Q: What surface does this nanobody cover on its target, an MSP domain-containing protein from Puccinia graminis f. sp. tritici?
Target: MVIPEVDWDGSPEFKATIEELINSGSWGNSQEYHFQNNPSTIEFAAGATVSPGPNPKQISITNKGNQNLEYLMRSQDRSKYLTFKLEPNHQDLIPGDAATVWVRFSEDG
Starting binder: DVQLQASGGGSVQAGGSLRLSCVASQNVYNLNEIGWYRQVPGSQRERVALIILSTIDYAGSVEGRFTISRDNAKNSIYLQMNNLKPEDSAVYYCRARTRRSYWGQGTQVTVSS

Structure prediction before any mutation:
Amino acid sequence: MVIPEVDWDGSPEFKATIEELINSGSWGNSQEYHFQNNPSTIEFAAGATVSPGPNPKQISITNKGNQNLEYLMRSQDRSKYLTFKLEPNHQDLIPGDAATVWVRFSEDG
Amino acid sequence: DVQLQASGGGSVQAGGSLRLSCVASQNVYNLNEIGWYRQVPGSQRERVALIILSTIDYAGSVEGRFTISRDNAKNSIYLQMNNLKPEDSAVYYCRARTRRSYWGQGTQVTVSS
């Protein structure tokens, strides 16, 4: 089955919201990572990883842990953001070769 | 795709209360973001109150006066707006995000002094 990519959101209101969350520290208990494709694999605690995707210009986030992974991403040029919740044993694909990723695990499921 | 229908706007005098509702076409618990933005003509939309993943976030101008909540059984979110001020007058939009973002149509809130 083909996994659809998670869309970036470059709208001014979303960008302003996410930047405020990151800068104010309201996105608590998160860890910040800088991912660049080739050669890079970044492993988060509890079995979640960010790695190159199966296609060119694609980033893969995989959750092999037992808690929901919550992540925020900023595009390399800082123009776009996305947020997503990734359940255990699931994978997300994101367009791009590089991004900044903030991650945390959620206790609610 | 997610369809969103907002309601509950209206006119009220300063100090009054209103409750906005937004009904989604799918379960609101599984959305990556759901909440409210508002817009005054000539300005960019601004956030009001959001549930982003497991975080509830309020704009500073409404914190303590507005409360966002959700009812998963009704696929709905609500914005309880108390102690309304004239500067709260705007069109209020609900927004949801899954793998992409969706907007509802706006509902007008007008607060007279």

A: It covers the target's N-terminal loop, a helix including Phe14 and Leu21, and strands carrying Glu70, Thr83 and Phe84. Numbering runs sequentially along each chain, not by an antibody scheme. All structures and binding changes here are computed, and none is confirmed by measurement.

Q: In the binder's CDR2, Leu53 packs against target Trp27, Glu70, Phe84 and Lys85, and Thr55 hydrogen-bonds to target Arg104. Which way does affinity move with Leu53Gln+Thr55Asp?

A: Sharply downward, in the prediction. No reliable pose emerges. Losing leucine's nonpolar packing may be responsible, but the substitutions cannot be separated.

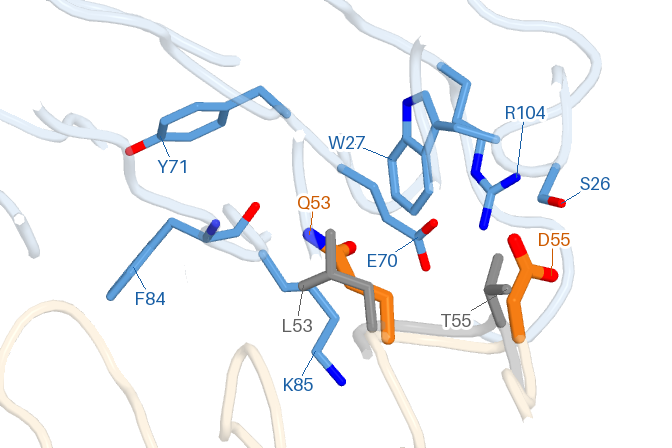
Leu53Gln+Thr55Asp laid onto the earlier pose, with old side chains gray, new ones orange, and target residues, including Trp27, Glu70 and Arg104, blue. Throughout, dashed lines are the polar contacts of just the one model drawn; only those that persist from model to model count as bonds in the text.

Q: In CDR1, Asn32 touches target Phe84 and bonds to Lys85's backbone, while Glu33 touches target Phe14. CDR2's Asp57 meets target Leu21. Does Asn32Thr+Glu33Asp+Asp57Asn help, hurt or do neither?

A: It is predicted to help, and becomes the running best. Thr32 keeps target Phe84, Asn57 has no stable contact, and both Asp33 and binder Arg97 gain hydrogen bonds to target Thr83. That polar network may explain the gain.

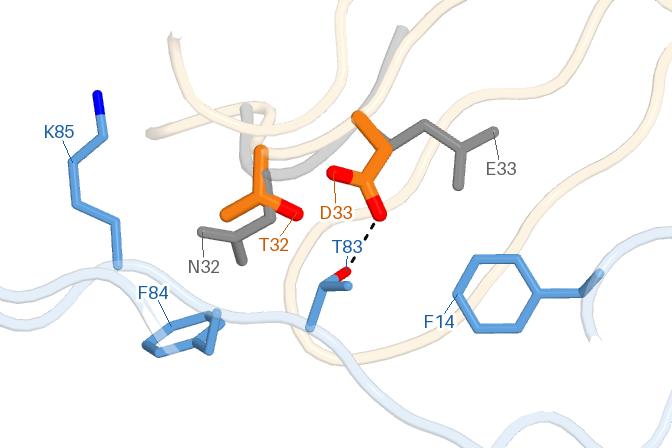
Asn32Thr and Glu33Asp beside target Phe14, Thr83, Phe84 and Lys85.

Q: Asp33 now bonds to target Thr83, and CDR3's Thr98 only grazes target Thr83 and Phe84. Does Asp33Glu+Thr98Phe reduce affinity?

A: No, computed affinity rises, and both are carried forward. Glu33 returns to target Phe14, and Phe98 packs against target Phe84. The added aromatic contact plausibly helps, though this pair alone cannot show it.

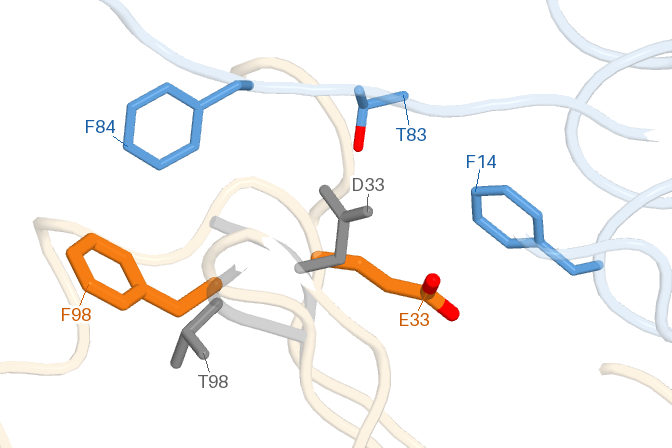
Asp33Glu+Thr98Phe with target Phe14, Thr83 and Phe84.

Q: Ile52 rests on target Leu21. In CDR3, Arg95 touches target Phe14 and salt-bridges Asp9, while Arg99 contacts target Pro4, Asp7 and Phe84 and salt-bridges Asp92. Does Ile52Phe+Arg95Tyr+Arg99Gly strengthen the hold?

A: No, predicted binding is far weaker, with no dependable pose. Removing two salt-bridging arginines could be costly, as could the added bulk at 52.

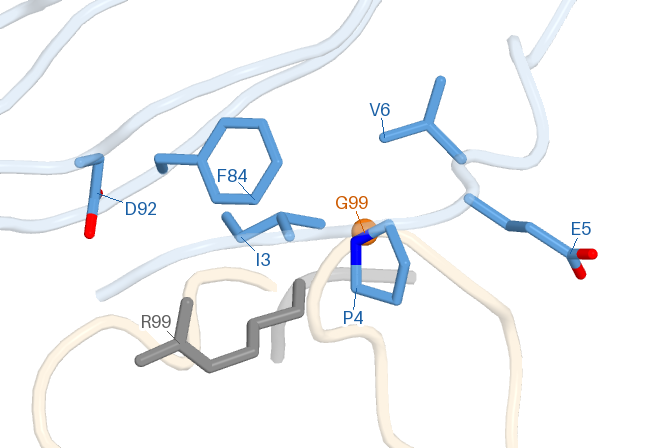
Arg99Gly near target Pro4, Phe84 and Asp92.

Q: Thr32 bonds to target Thr83 and touches Phe84 and Lys85. Arg97 bonds to target Asp7 and Thr83 and lies against Phe14 and Leu82. Does Thr32Ile+Arg97Tyr at least match the running best?

A: No, it is predicted to fall far short. Ile32 merely touches target Thr83, and Tyr97 keeps the bond to target Asp7's backbone while meeting Asp9. Neither hydrogen-bonds to Thr83, which probably matters.

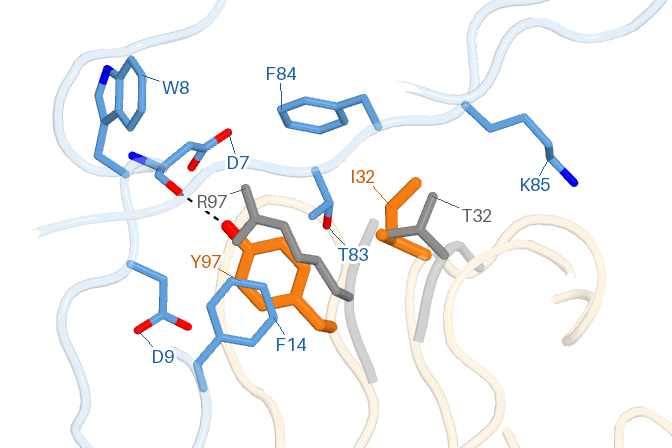
Thr32Ile+Arg97Tyr among target Asp7, Asp9, Phe14 and Thr83.

Q: In CDR2, Leu50 sits on target Thr17, and Leu53 now packs against target Leu21, Trp27, Leu72 and Thr83. Is Leu50Lys+Leu53Thr worth pursuing?

A: No, it is expected to bind much worse, and its placement is uncertain. A charge at 50 and a smaller, polar residue at 53 may both spoil nonpolar packing.

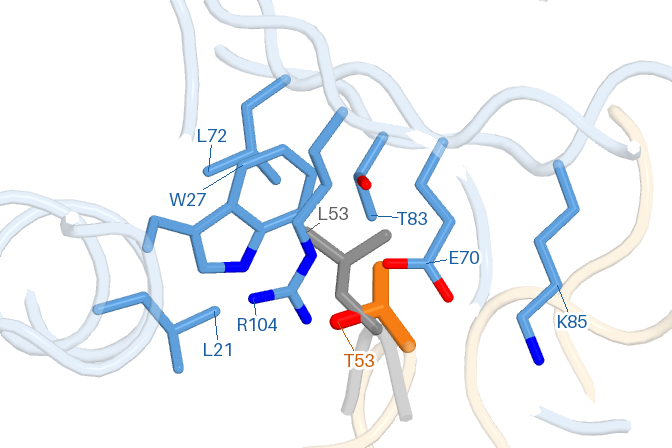
Leu53Thr near target Leu21, Trp27 and Leu72.

Q: Leu50 still covers target Thr17, and Arg97 links target Asp7 and Thr83. Where does Leu50Phe+Arg97Trp take affinity?

A: Far downward, by prediction, with no trustworthy pose. The rings may be too bulky, and tryptophan cannot supply arginine's array of hydrogen-bond donors.

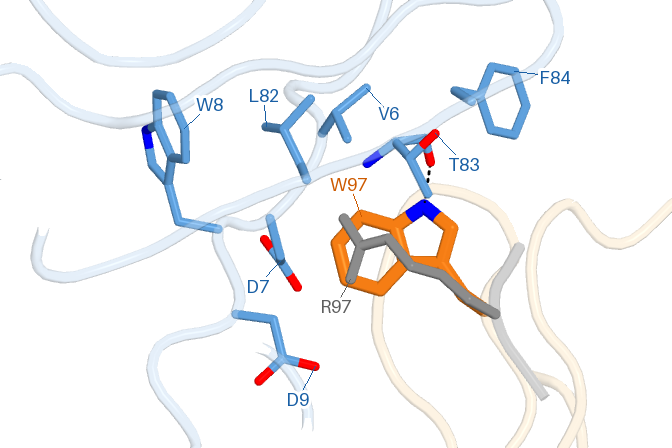
Arg97Trp near target Asp7, Leu82 and Thr83.

Q: With Leu50 on target Thr17, Leu53 against target Trp27 and Leu72, and Arg95 on target Asp9 and Phe14, how does Leu50Val+Leu53His+Arg95Ser rate?

A: It hurts predicted binding badly. Val50 keeps target Thr17. His53 retains target Trp27 and bonds to Thr83 but leaves Leu21 and Leu72, while Ser95 has no lasting partner. Binder Ser54 also loses its bonds to target Glu70 and Asp108. These losses probably add up.

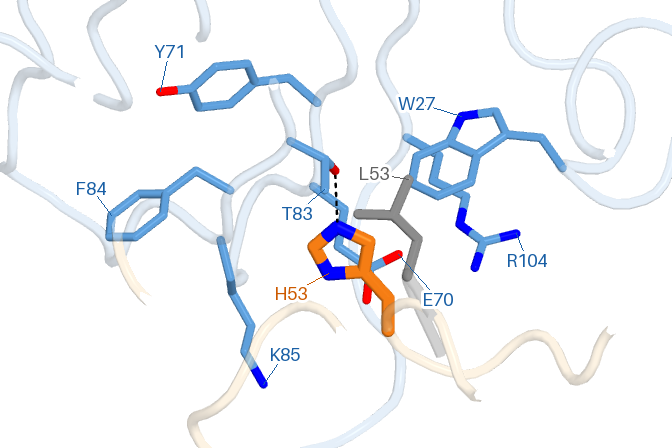
Leu53His with target Trp27, Glu70, Thr83 and Phe84.

Q: Thr55 now lies against target Leu21 and Ser26. Does Thr55Val lower affinity?

A: Yes, modelled affinity decreases. Val55 keeps only target Leu21. Binder Leu53 loses backbone bonds to target Trp27 and Arg104, and binder Ser54 loses target Asp108. Valine has threonine's shape without its hydroxyl, so that group may help position CDR2.

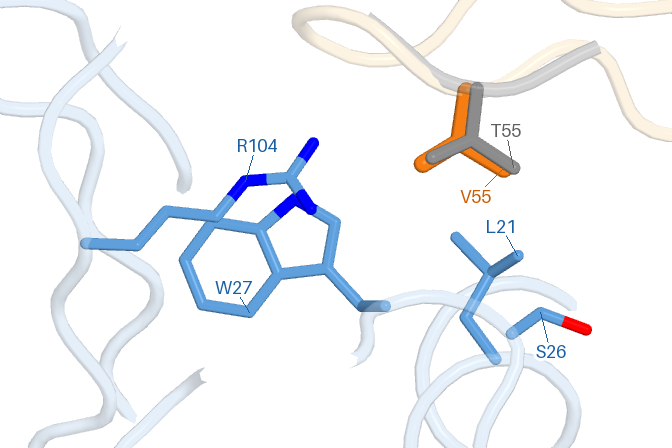
Thr55Val beside target Leu21, Ser26, Trp27 and Arg104.

Q: Thr32 bonds to target Thr83 and packs along Thr83, Phe84 and Lys85. Does restoring the original residue with Thr32Asn tighten binding?

A: No, computed binding gets much weaker. Asn32 bonds to the backbone of target Thr83 and Lys85, yet binder Leu53 and Ser54 lose the same bonds as with Val55. Threonine may seat the binder better, though the local contacts don't explain so large a drop.

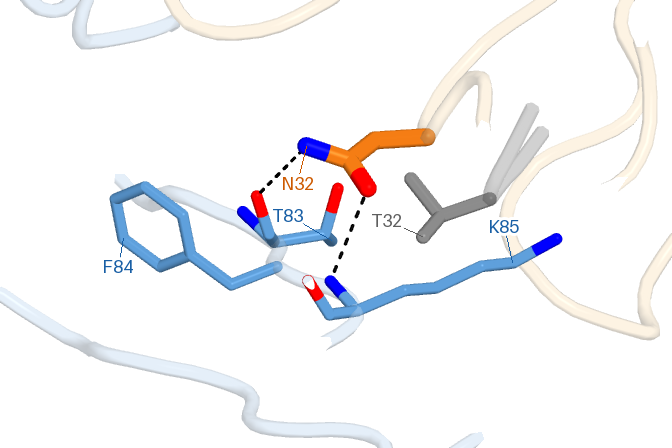
Thr32Asn alongside target Thr83, Phe84 and Lys85.

Q: Glu33 packs against target Phe14. I need something at least as good as the running best, so does Glu33Asp clear that bar?

A: Yes, it is predicted to surpass it, and takes its place. Asp33 touches and hydrogen-bonds to target Thr83, which the shorter side chain seems better placed to do. This variant differs from the earlier Asp33 running best only by Phe98, so that phenylalanine earns credit too.

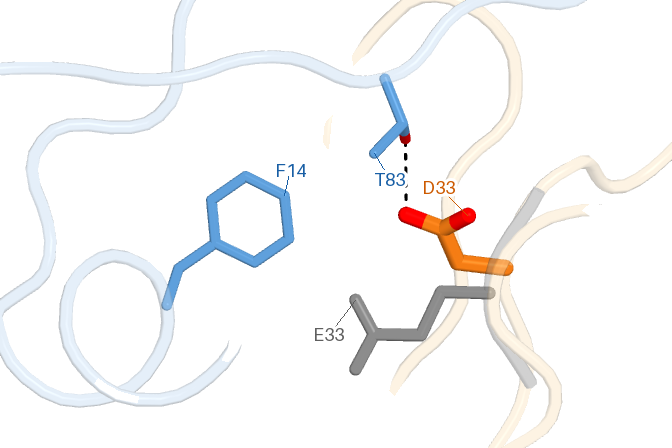
Glu33Asp with target Phe14 and Thr83.

Q: Asn57 now touches target Leu21, and Arg95 meets target Asp9 and Phe14. Arg99 spans target Ile3, Pro4, Val6, Asp7, Phe84 and Asp92. Is Asn57Gln+Arg95Tyr+Arg99Leu worth taking further?

A: No, predicted binding is far worse. Gln57 keeps target Leu21, Tyr95 only brushes target Asp9 and Phe14, and Leu99 retains just target Ile3 and Phe84. The lost polar contacts at 95 and 99 are both suspects.

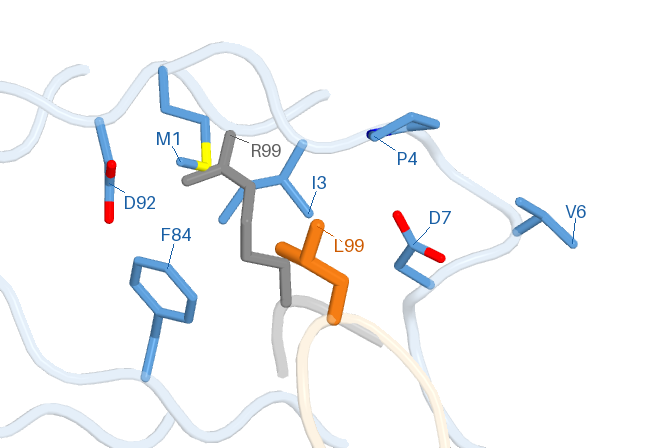
Arg99Leu among target Ile3, Pro4, Phe84 and Asp92.

Q: CDR1's Asn30 has no stable target contact, and Arg95 salt-bridges target Asp9 and touches Phe14. Which way does Asn30Ser+Arg95Tyr move affinity?

A: Upward, by prediction, making it the running best. Ser30 also lacks a partner, while Tyr95 hydrogen-bonds to target Asp9 and packs against Phe14. A ring tipped with a hydroxyl plausibly suits both neighbors, although Ser30 may contribute indirectly. The earlier Tyr95 variants may have suffered from their other substitutions.

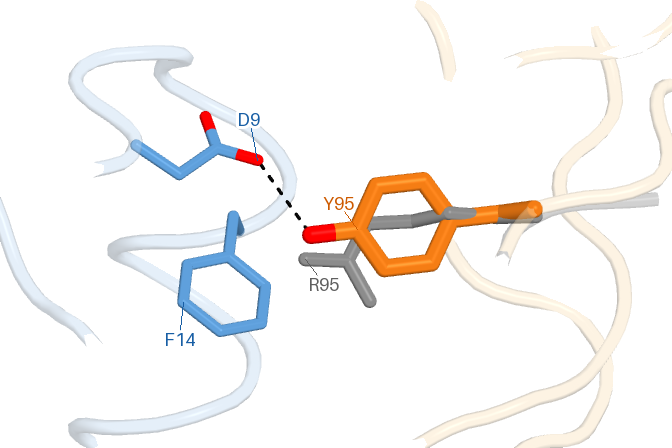
Arg95Tyr beside target Asp9 and Phe14.

Q: Arg99 packs on target Ile3, Pro4, Val6 and Phe84, bonds to the backbone of Pro4 and Asp7, and salt-bridges Asp92. Does Arg99Phe help, hurt or change nothing?

A: It hurts greatly, in the prediction. Phe99 touches target Met1, Asp7 and Phe84, but the hydrogen bonds and salt bridge disappear. Packing alone apparently cannot replace arginine's reach and charge.

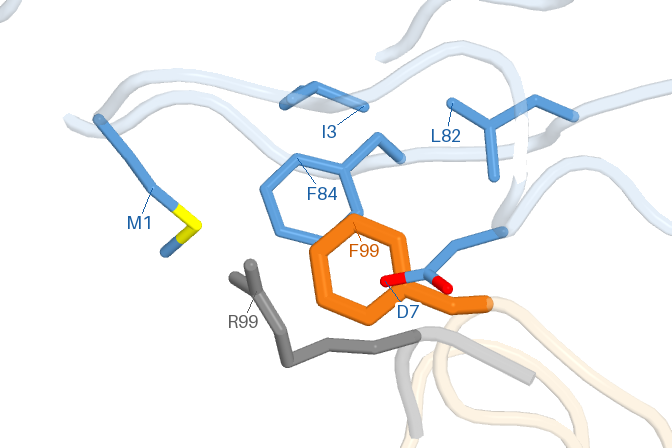
Arg99Phe near target Met1, Asp7 and Phe84, with the old binder laid onto the new pose.

Q: Asp33 bonds to target Thr83, and Arg99 ties the target's N-terminal loop to Asp92. Does Asp33Glu+Arg99Tyr reduce affinity?

A: Yes, computed affinity drops steeply. Glu33 bonds to target Thr83 and touches Phe14, but lies near the like charge of target Asp9. Tyr99 touches only target Asp7. Repulsion and the loss of arginine's network may both contribute.

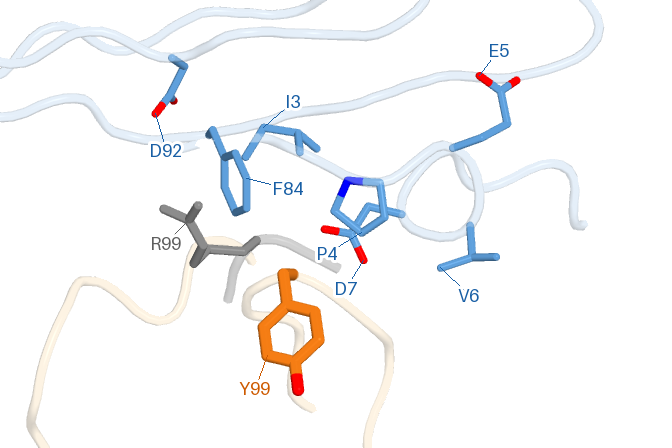
Arg99Tyr near target Pro4, Asp7 and Asp92.

Q: Leu53 packs against target Trp27, Glu70, Leu72 and Thr83, Ser54 bonds to target Glu70 and Asp108, and Tyr95 meets target Asp9 and Phe14. Does Leu53Gly+Ser54His+Tyr95Ser strengthen the grip?

A: No, it is predicted to be far weaker. Gly53 scarcely reaches target Glu70, His54 rests on target Glu107 without serine's bonds, and Ser95 has no consistent contact. Giving up packing and hydrogen bonds together probably explains it.

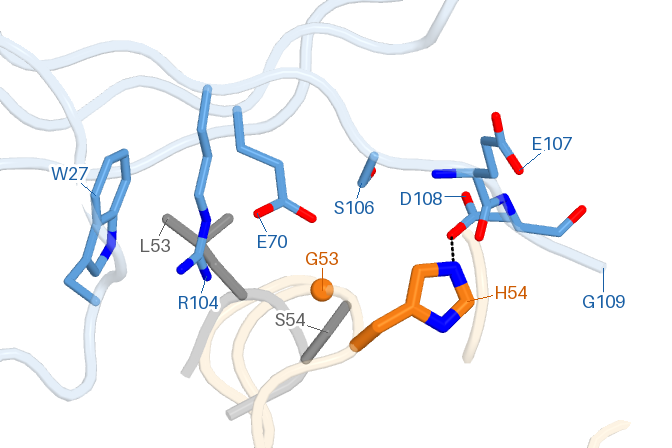
Leu53Gly and Ser54His near target Trp27, Glu70, Glu107 and Asp108.

Q: Which design comes out best overall?

A: The one carrying Asn30Ser+Asn32Thr+Glu33Asp+Asp57Asn+Arg95Tyr+Thr98Phe. It is predicted to bind far better than the start, with a confidently modelled interface.
Final binder: DVQLQASGGGSVQAGGSLRLSCVASQNVYSLTDIGWYRQVPGSQRERVALIILSTINYAGSVEGRFTISRDNAKNSIYLQMNNLKPEDSAVYYCYARFRRSYWGQGTQVTVSS

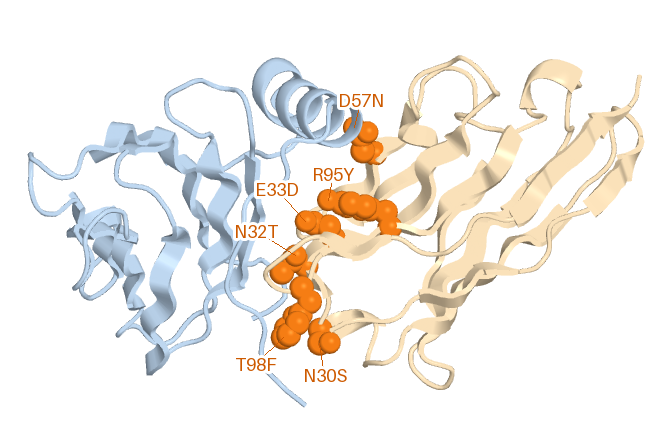
The final complex, with the target pale blue, the binder pale orange, and side chains that differ from the start as orange spheres.

Q: What does this target want from a binder?

A: The predictions favor a CDR3 that combines polar bonds with packing. Arg99 holds the target's N-terminal loop and Asp92, Arg97 links target Asp7 and Thr83, and Tyr95 meets target Asp9 and Phe14. An aromatic residue suits 98, where Phe98 ends up against target Pro4.

In CDR1 they favor short polar side chains: Thr32 against target Phe84, and Asp33 bonding to target Thr83. In CDR2 they favor aliphatic Leu50, Ile52 and Leu53 over the target's helix, Trp27 and Leu72, followed by the small, hydroxyl-bearing Ser54 and Thr55. Framework residues complete the cover of the helix, including binder Arg47, which salt-bridges target Glu20.

The clearest things to avoid, each predicted to weaken binding on its own, are phenylalanine at 99, asparagine at 32, valine at 55 and glutamate in place of Asp33. Aromatics at 97, other replacements at 99, and polar or tiny residues at 53 also accompany large predicted losses, but only in combinations, so their individual cost is less certain.